Editing a nanobody against Arabidopsis glycosyltransferase family protein 64 C3

Target sequence: DPDPCDATNQREFQKLRSDQITVLINGYSEYRIPLLQTIVASYSSSSIVSSILVLWGNPSTPDQLLDQLYQNLTQYSPGSASISLIQQSSSSLNARFLPRSSVDTRAVLICDDDVEIDQRSLEFAFSVWKSNPDRLVGTFVRSHGFDLQGKEWIYTVHPDKYSIVLTKFMMMKQDYLFEYSCKGGVEMEEMRMIVDQMRNCEDILMNFVAADRLRAGPIMVGAERVRDWGDARNEEVEERVRDVGLSSRRVEHRKRRGNCIREFHRVMGKMPLMYSYGKVVNSVGEQGLCRKAGKLVFCDRD

Starting nanobody (VHH) sequence: QVQLQESGGGLVQPGGSLRLSCAASGFTFSDYWMSWVRQAPGEGREWVSDISGSGGYTYYADSVKGRFTIARDNVKNTLYLLMDSLKSDDTAVYYCARELYYDSSGEGYFDHWGQGTQVTVSS

In silico complex, binder last:
């Protein structure tokens, strides 16, 4: 797409496919290629996936490796989903949200190359999204908060509310790609530049875009099985990076992401993020515990 | 070819100061966040500090905050760590590392490391 922001390339929502999704999955690390191939193969086998676009953001990757990656992706993906490998023109994280003319579905799934959920949970998430097409729907959530002592916005986890869906699994209306990348004028340009400076936080910025447009928070959905190779990946990375003993770096990650929230708030002049409560799960039979005949069982269960 | 080379380590008494340097080549230095990571004998690696490509954002581990200062010179392609008020607990091999990126899971990755420079704090 020579100009991803050419509005003549945007299709009306009603003309987009309603029965399937397009998966957009980032790749960067050569060490994650085996995981990436596994995730693509898994999602490609689902009947609700029309196509998978692998967005390769590492400009240093040899062409020979990319050719091998593409061959493996197509060989191991026997379903009807089309597979594309797109070498991105830059390493900018904003590029994952560029609108693309090949996206012909109402919904897109944004995901990372180290987390997978099972097919039944993918399909359930799509069902929840179809009932709420303007909201971000995902399985991994975080929160903004206000630190009263420091008098500043922070990135955090609350036990009972959330406001941010992570790109580990983020299903959304495809229109948000155009909203993020092409609209909002100088404010969005500055916020996208902050993402580039931080080399982080594109997911938080997308949550700002969605919350500001909709004036509602995202929806968390439960998954039956999750493979989070991000934690297990420590076993497969170089020892210097793996087992980093970097608990302070996890704190730094939260501080850096908190700084993104503060900068986005400053640029916009408001805090559009809104809290959501509760998780949508694919189960009607789990209603707390009751004691029946001396045993603890789920209430309202036969 | 990306290369990172640390220098400036040595033996110093408690309360002393050192300045570590890391010379970078083979890439556009100002495009990347850079980090200092240290490893004490028999222990895992501990992140110390990082700095944005422009130098505008800096972060420090709590164990060094107020005592260490990270800096960079994008004309000379050099990363620095100014260490003051050194303690015996600061004894370690110090590495400079180029940050690959942070993903939404909060995992930061370093794709290139220097050889390290030894800092020893003892009386």
């Amino acid at each position: 797409d020579p100009d991803p922001c050419d509005a003549t390339n945007q299709r009306e929502f009603q003309k987009l496919r309603s029965d399937q999704i397009t998966v957009l999955i980032n790749g960067y690390s050569e060490y994650r290629i085996p995981l990436l191939q596994t995730i693509v193969a898994s999602y490609s086998s689902s009947s609700i996936v029309s196509s998978i676009l692998v967005l390769w953001g590492n400009p240093s990757t040899p062409d020979q490796l990319l050719d091998q990656l593409y061959q493996n992706l197509t060989q191991y993906s026997p379903g009807s989903a089309s597979i594309s490998l797109i070498q991105q023109s830059s390493s900018s994280l904003n590029a994952r949200f560029l609108p693309r003319s090949s996206v012909d579905t109402r919904a897109v799934l944004i995901c990372d190359d180290d987390v997978e959920i099972d097919q039944r949970s993918l399909e359930f998430a799509f069902s929840v999204w179809k009932s709420n097409p303007d909201r971000l729907v995902g399985t991994f959530v975080r929160s903004h908060g206000f630190d009263l002592q420091g008098k500043e916005w922070i990135y955090t986890v609350h036990p009972d509310k959330y406001s941010i869906v992570l790109t580990k699994f983020m299903m959304m209306k495809q229109d948000y790609l155009f909203e993020y990348s092409c609209k909002g004028g100088v404010e969005m340009e500055e916020m996208r530049m902050i993402v580039d400076q931080m080399r982080n936080c594109e997911d938080i910025l997308m949550n700002f875009v969605a919350a500001d447009r909709l004036r509602a928070g995202p929806i968390m959905v439960g998954a039956e099985r999750v493979r989070d190779w991000g934690d297990a990946r420590n076993e497969e990375v170089e020892e210097r990076v793996r087992d980093v003993g970097l608990s302070s770096r996890r704190v730094e990650h939260r501080k850096r992401r908190g700084n993104c929230i503060r900068e986005f708030h400053r640029v916009m002049g408001k805090m559009p993020l809104m809290y959501s409560y509760g998780k949508v799960v694919n189960s009607v039979g789990e209603q707390g515990l009751c004691r029946k005949a001396g045993k603890l069982v789920f209430c309202d269960r036969d | 070819q990306v290369q990172l080379q640390e220098s400036g380590g040595g033996l110093v008494q408690p309360g002393g100061s050192l300045r570590l340097s890391c010379a970078a080549s083979g890439f556009t230095f100002s495009d990347y966040w850079m980090s200092w990571v240290r490893q004490a004998p028999g222990e895992g690696r501990e992140w110390v500090s990082d700095i944005s490509g422009s130098g505008g954002y800096t972060y420090y581990a709590d164990s060094v905050k107020g005592r260490f200062t990270i800096a960079r010179d994008n004309v000379k392609n050099t990363l620095y760590l100014l260490m003051d008020s050194l303690k015996s607990d600061d004894t370690a091999v110090y590495y400079c590392a180029r940050e690959l990126y942070y993903d939404s899971s909060g995992e930061g990755y370093f794709d290139h490391w220097g050889q390290g420079t030894q800092v020893t704090v003892s009386s």

Residues are numbered sequentially along each chain, not by an antibody scheme. The site on this Arabidopsis thaliana protein includes a helical face bearing M198, E252, K255, R256 and N259, met by the binder's CDR1, CDR2 and framework. CDR3 reaches toward target Y28 and the acidic loop D112 to D114, with target R32 and K168 nearby. All structures and changes in binding described here are computed predictions, not measurements.

1. The D103E/H112Y variant, modelled with the target, seemingly binds about as well as the starting design. In CDR3, the longer E103 keeps the salt bridge to target R32 but still sits near the like charge of target D114. Binder position 112 makes no steady contact as either histidine or tyrosine. The starting sequence remains the working design.

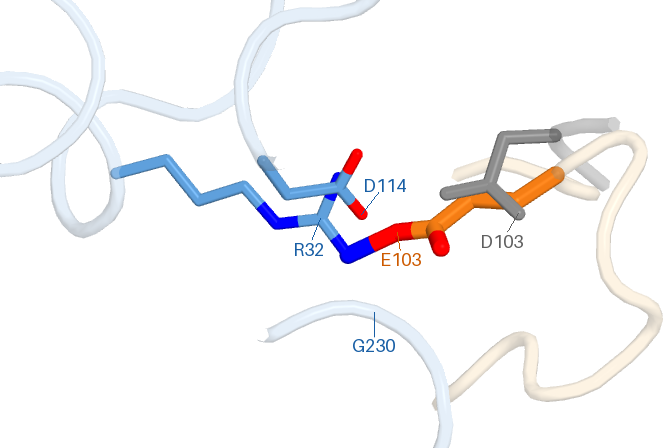
D103E beside target R32, D114 and G230, with the old side chain gray, the new one orange and target residues blue. Only one of the repeated predictions is pictured each time, with dashes for its possible hydrogen bonds; only those that persist from model to model count as bonds in the text.

2. Following S104T/H112Y, predicted binding is essentially unaltered. Binder S104 hydrogen-bonds to target D112, T167 and the K168 backbone, whereas T104, in a shifted pose, bonds to target R32 and D113. This looks like an even trade of polar partners, and neither edit is kept.

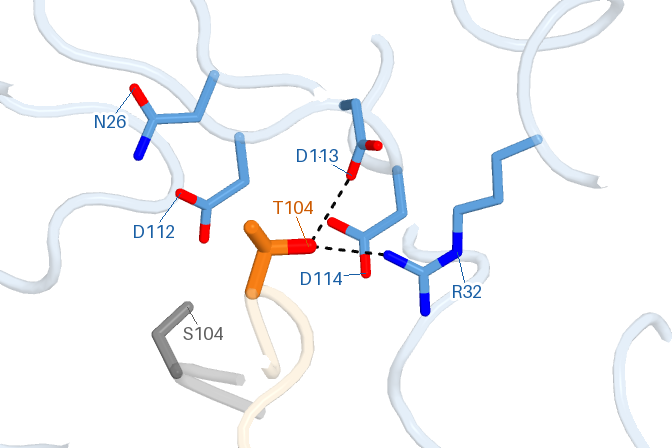
S104T near target R32, D112 and D113, with the old binder laid onto the new pose.

3. According to the prediction, S105T/H112Y binds slightly better than the working design. Binder S105 only grazes target D114 and K168, while threonine, with its extra methyl group, rests against K168. Binder Y112 still has no steady partner, so that packing may explain the small gain, though neither edit is tested alone. Both are carried forward.

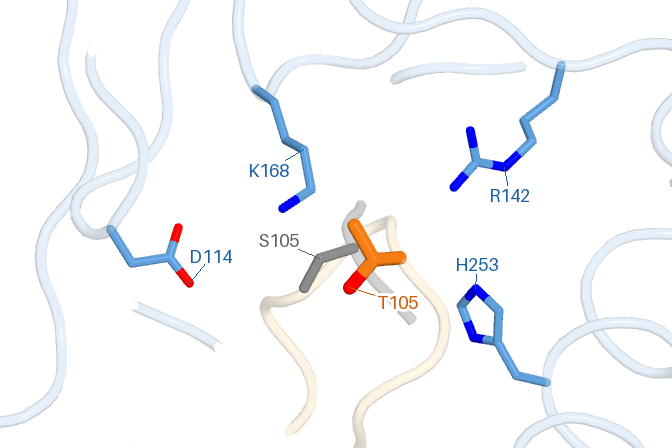
S105T beside target D114, R142, K168 and H253.

4. With T105S/Y112S, the binder is expected to grip the target about the same. The restored S105 stays against target K168 and hydrogen-bonds to it and to target D231, while binder position 112 stays unengaged. The pose shifts and binder W47 loses its backbone bond to target S248, so gains and losses may cancel. The working design stands.

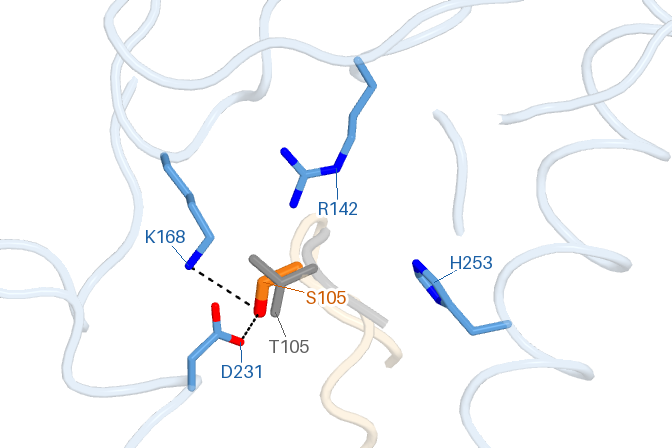
T105S beside target K168 and D231.

5. What Y101E/T105S does is reduce predicted binding. Binder Y101, which only brushes target L93 and R199, becomes a glutamate lying against target Y28. Binder position 105 trades packing on target K168 for a bond to the target G230 backbone. Since variant 4 tolerates T105S, replacing a ring with a charge is the likelier cost. Both edits are dropped.

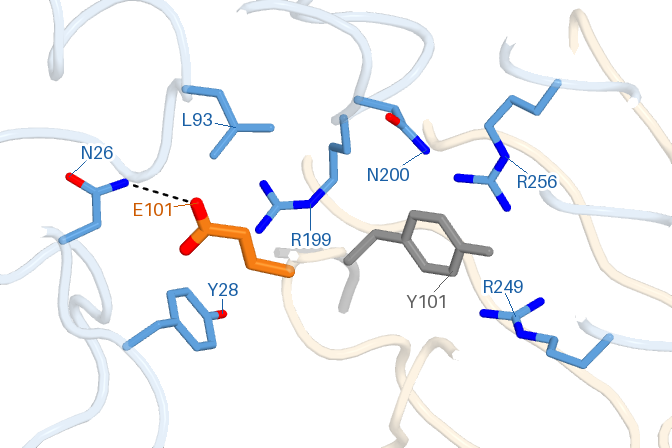
Y101E among target Y28, L93 and R199.

6. Applied to the working design, D103K favors binding in the model. The aspartate sits near the like charge of target D114; lysine forms a salt bridge with it and lies against target D112. Binder S104 also gains hydrogen bonds to target E202 and D203. Complementing the acidic loop appears to outweigh placing a positive charge near target R32. K103 joins the working design.

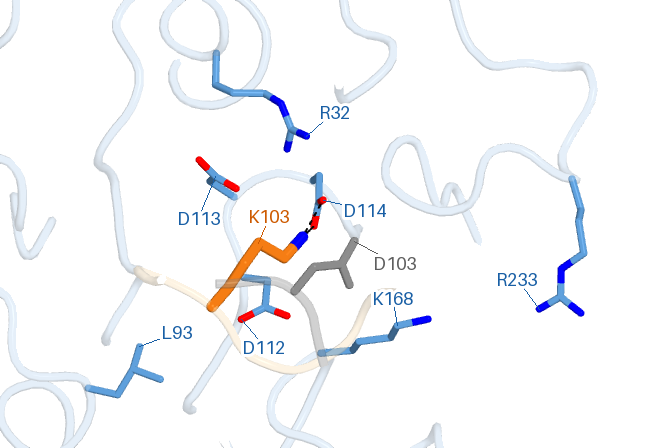
D103K beside target R32, D112, D113 and D114.

7. The modelled K103D/S104R/T105S variant is seemingly a weaker binder. D103 brings back the repulsion with target D114. R104 replaces serine's hydrogen bonds with a salt bridge to target E202, but approaches positively charged target R96. S105 loses threonine's bond to target D112 and most of its packing. Any of these could contribute, and none is kept.

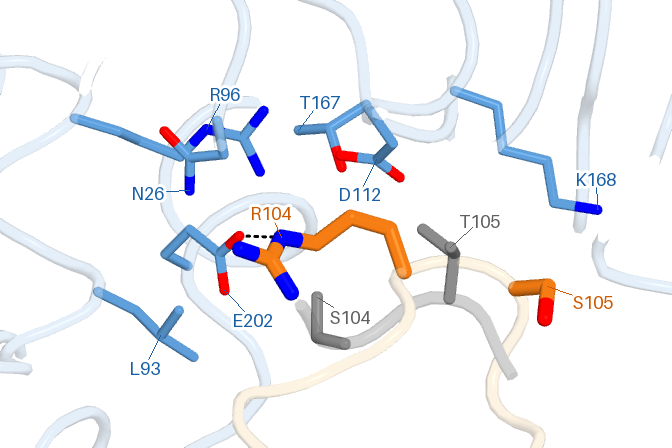
S104R and T105S among target R96, D112, K168 and E202.

8. Following K103D/S104D/T105S, computed binding is reduced. In a shifted pose, binder D104 forms salt bridges with target R142 and R257. However, binder position 103 loses its bridge to target D114, and 105 its bond to target D112. New ion pairs elsewhere apparently do not make up for releasing the acidic loop. The working design is unchanged.

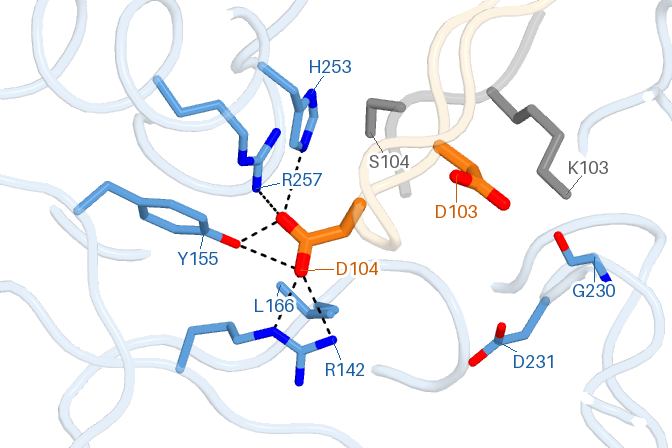
S104D and K103D near target R142, H253 and R257, with the old binder laid onto the new pose.

9. According to the prediction, Y59F/T105S binds better than the working design. In CDR2, losing the hydroxyl removes a hydrogen bond to target N259. The ring leaves target E252 and settles against M198 and N259, keeping K255 and R256. Phenylalanine plausibly suits the methionine and the nonpolar stems of those basic side chains. Binder S105 retains the bond to target D112, and as the pose shifts, binder Y57 gains packing against target Q197 and E263 while binder K103 loses its steady contacts. Credit cannot be assigned to one edit, and both are carried forward.

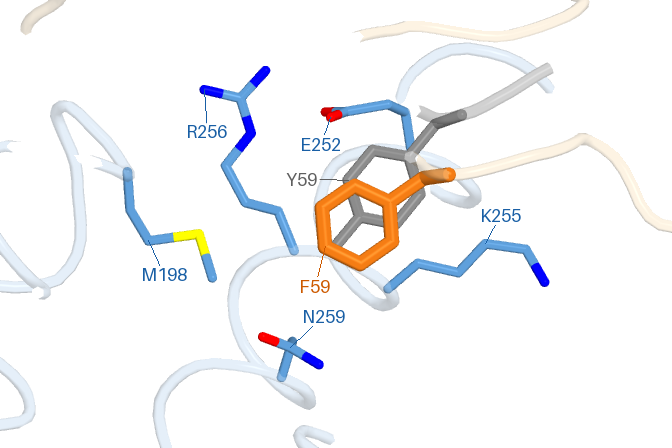
Y59F against target M198, E252, K255, R256 and N259.

10. With F59Y/K103D/S105R, the binder is predicted to grip the target far worse. Y59 regains its bond to target N259 but leaves M198. R105 forms a salt bridge with target D114, yet loses serine's bond to target D112 and sits near the like charges of target R32 and K168. Binder position 103 has no steady partner before or after, so contacts do not explain its part. The edits are discarded.

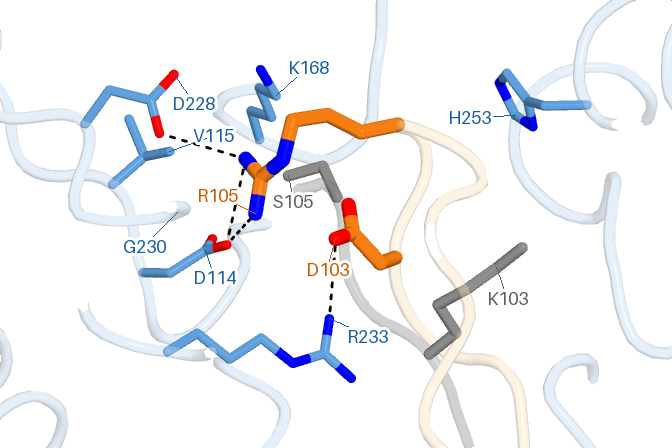
S105R and K103D near target D114, K168 and H253.

11. What Y101F does is sharply reduce predicted binding. In the working design, binder Y101 hydrogen-bonds to target S91 and R199. Phenylalanine still lies against target Y28 and R199 but makes neither bond. The pose shifts, and binder R45 and W47 lose their backbone bonds to target G245 and S248. Only a hydroxyl has been removed, which suggests that it helps hold the whole arrangement in place. Y101 stays.

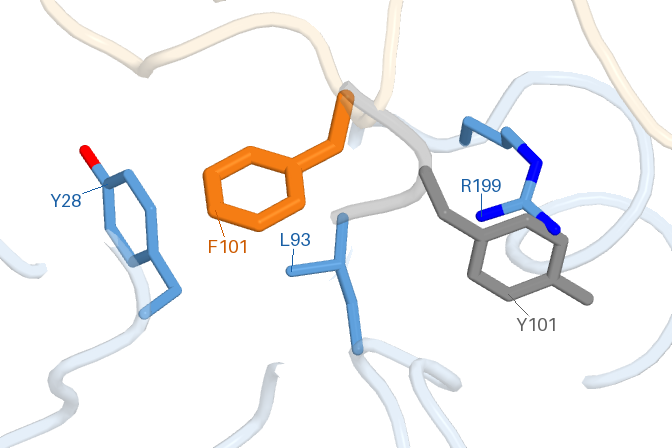
Y101F among target Y28, L93 and R199, with the old binder laid onto the new pose.

12. Applied to the working design, F59W/K103D strongly disfavors modelled binding. Tryptophan keeps contact with target M198 and hydrogen-bonds to target E252, while D103 pairs with target R32 but lies near target D114. The pose moves, again breaking the framework bonds to target G245 and S248. The bulkier ring, the charge reversal or both may be responsible, and neither is kept.

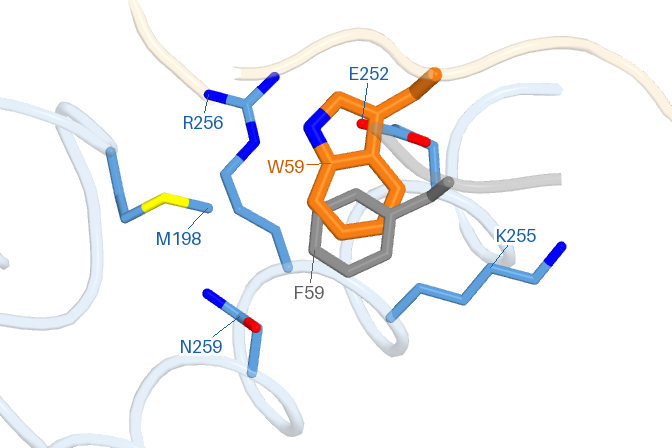
F59W against target M198, E252, K255 and R256.

13. The F59Y/K103D/G106D variant, modelled in the complex, is seemingly a far weaker binder. Binder G106 hardly meets the target, whereas D106 forms a salt bridge with target R142. In the altered pose, D103 pairs with target R96 but sits among target D112, E202 and D203, and Y59 keeps only target E252 and N259. Repulsion, reduced packing and the loss of glycine's flexibility are all plausible costs. The working design stands.

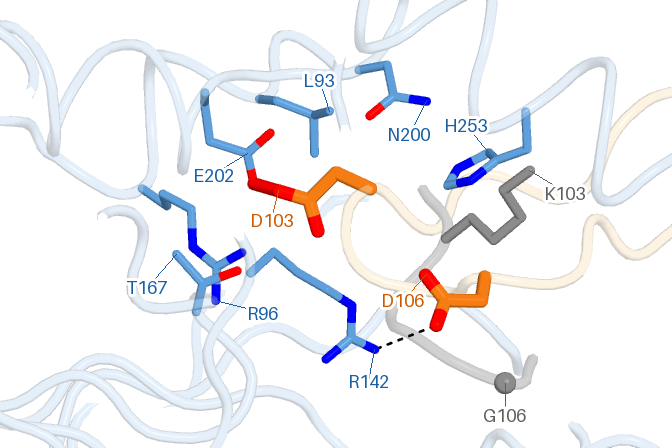
K103D and G106D near target R96, R142 and E202, with the old binder laid onto the new pose.

14. Following F59Y/K103D/S104E, predicted binding is greatly reduced. Binder S104 hydrogen-bonds to target D113; E104 instead bonds to target T167 and brings its charge near target D112, E202 and D203. The pose shifts, D103 approaches target D114, and Y59 leaves target M198. Adding two carboxylates to an acidic region is probably costly, though their effect cannot be separated from that of F59Y. None is kept.

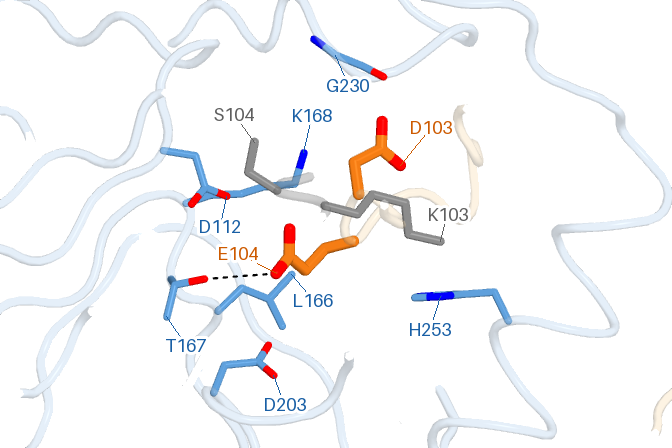
S104E and K103D near target D112, T167 and D203, with the old binder laid onto the new pose.

The best design overall is variant 9, which carries Y59F/D103K/H112Y relative to the start and is predicted to bind far better than the starting nanobody.

Final sequence: QVQLQESGGGLVQPGGSLRLSCAASGFTFSDYWMSWVRQAPGEGREWVSDISGSGGYTFYADSVKGRFTIARDNVKNTLYLLMDSLKSDDTAVYYCARELYYKSSGEGYFDYWGQGTQVTVSS

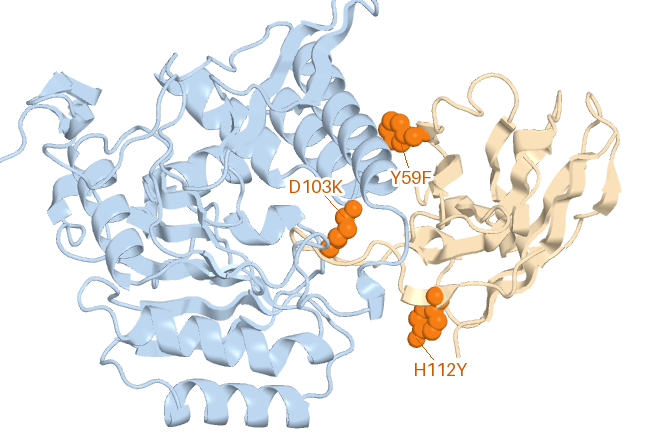
The final complex, with the target pale blue, the binder pale orange and the side chains that differ from the start as orange spheres.

On the target's helical face, the predictions favor aromatic packing, with binder W33, Y57 and F59 gathered around target M198. Binder D50 and E99 pair with target R256, and binder D62 with target K255. Phenylalanine is the favored ring at binder position 59, although every comparison there includes other edits. At binder position 101 the evidence is more direct and favors tyrosine, whose hydroxyl reaches target S91 and R199.

Near the target's acidic loop, the predictions favor lysine over aspartate at binder position 103, even though its salt bridge does not persist in every pose. They also favor small hydroxyl side chains, serine or threonine, at 104 and 105. Binder position 112 shows no clear preference. Designs are expected to fare worse with acidic residues at 101, 103, 104 or 106, or arginine at 104 or 105, though most of that evidence comes from combined edits. A new salt bridge is not enough on this mixed surface, so check which like charges lie beside it and which hydrogen bonds it displaces.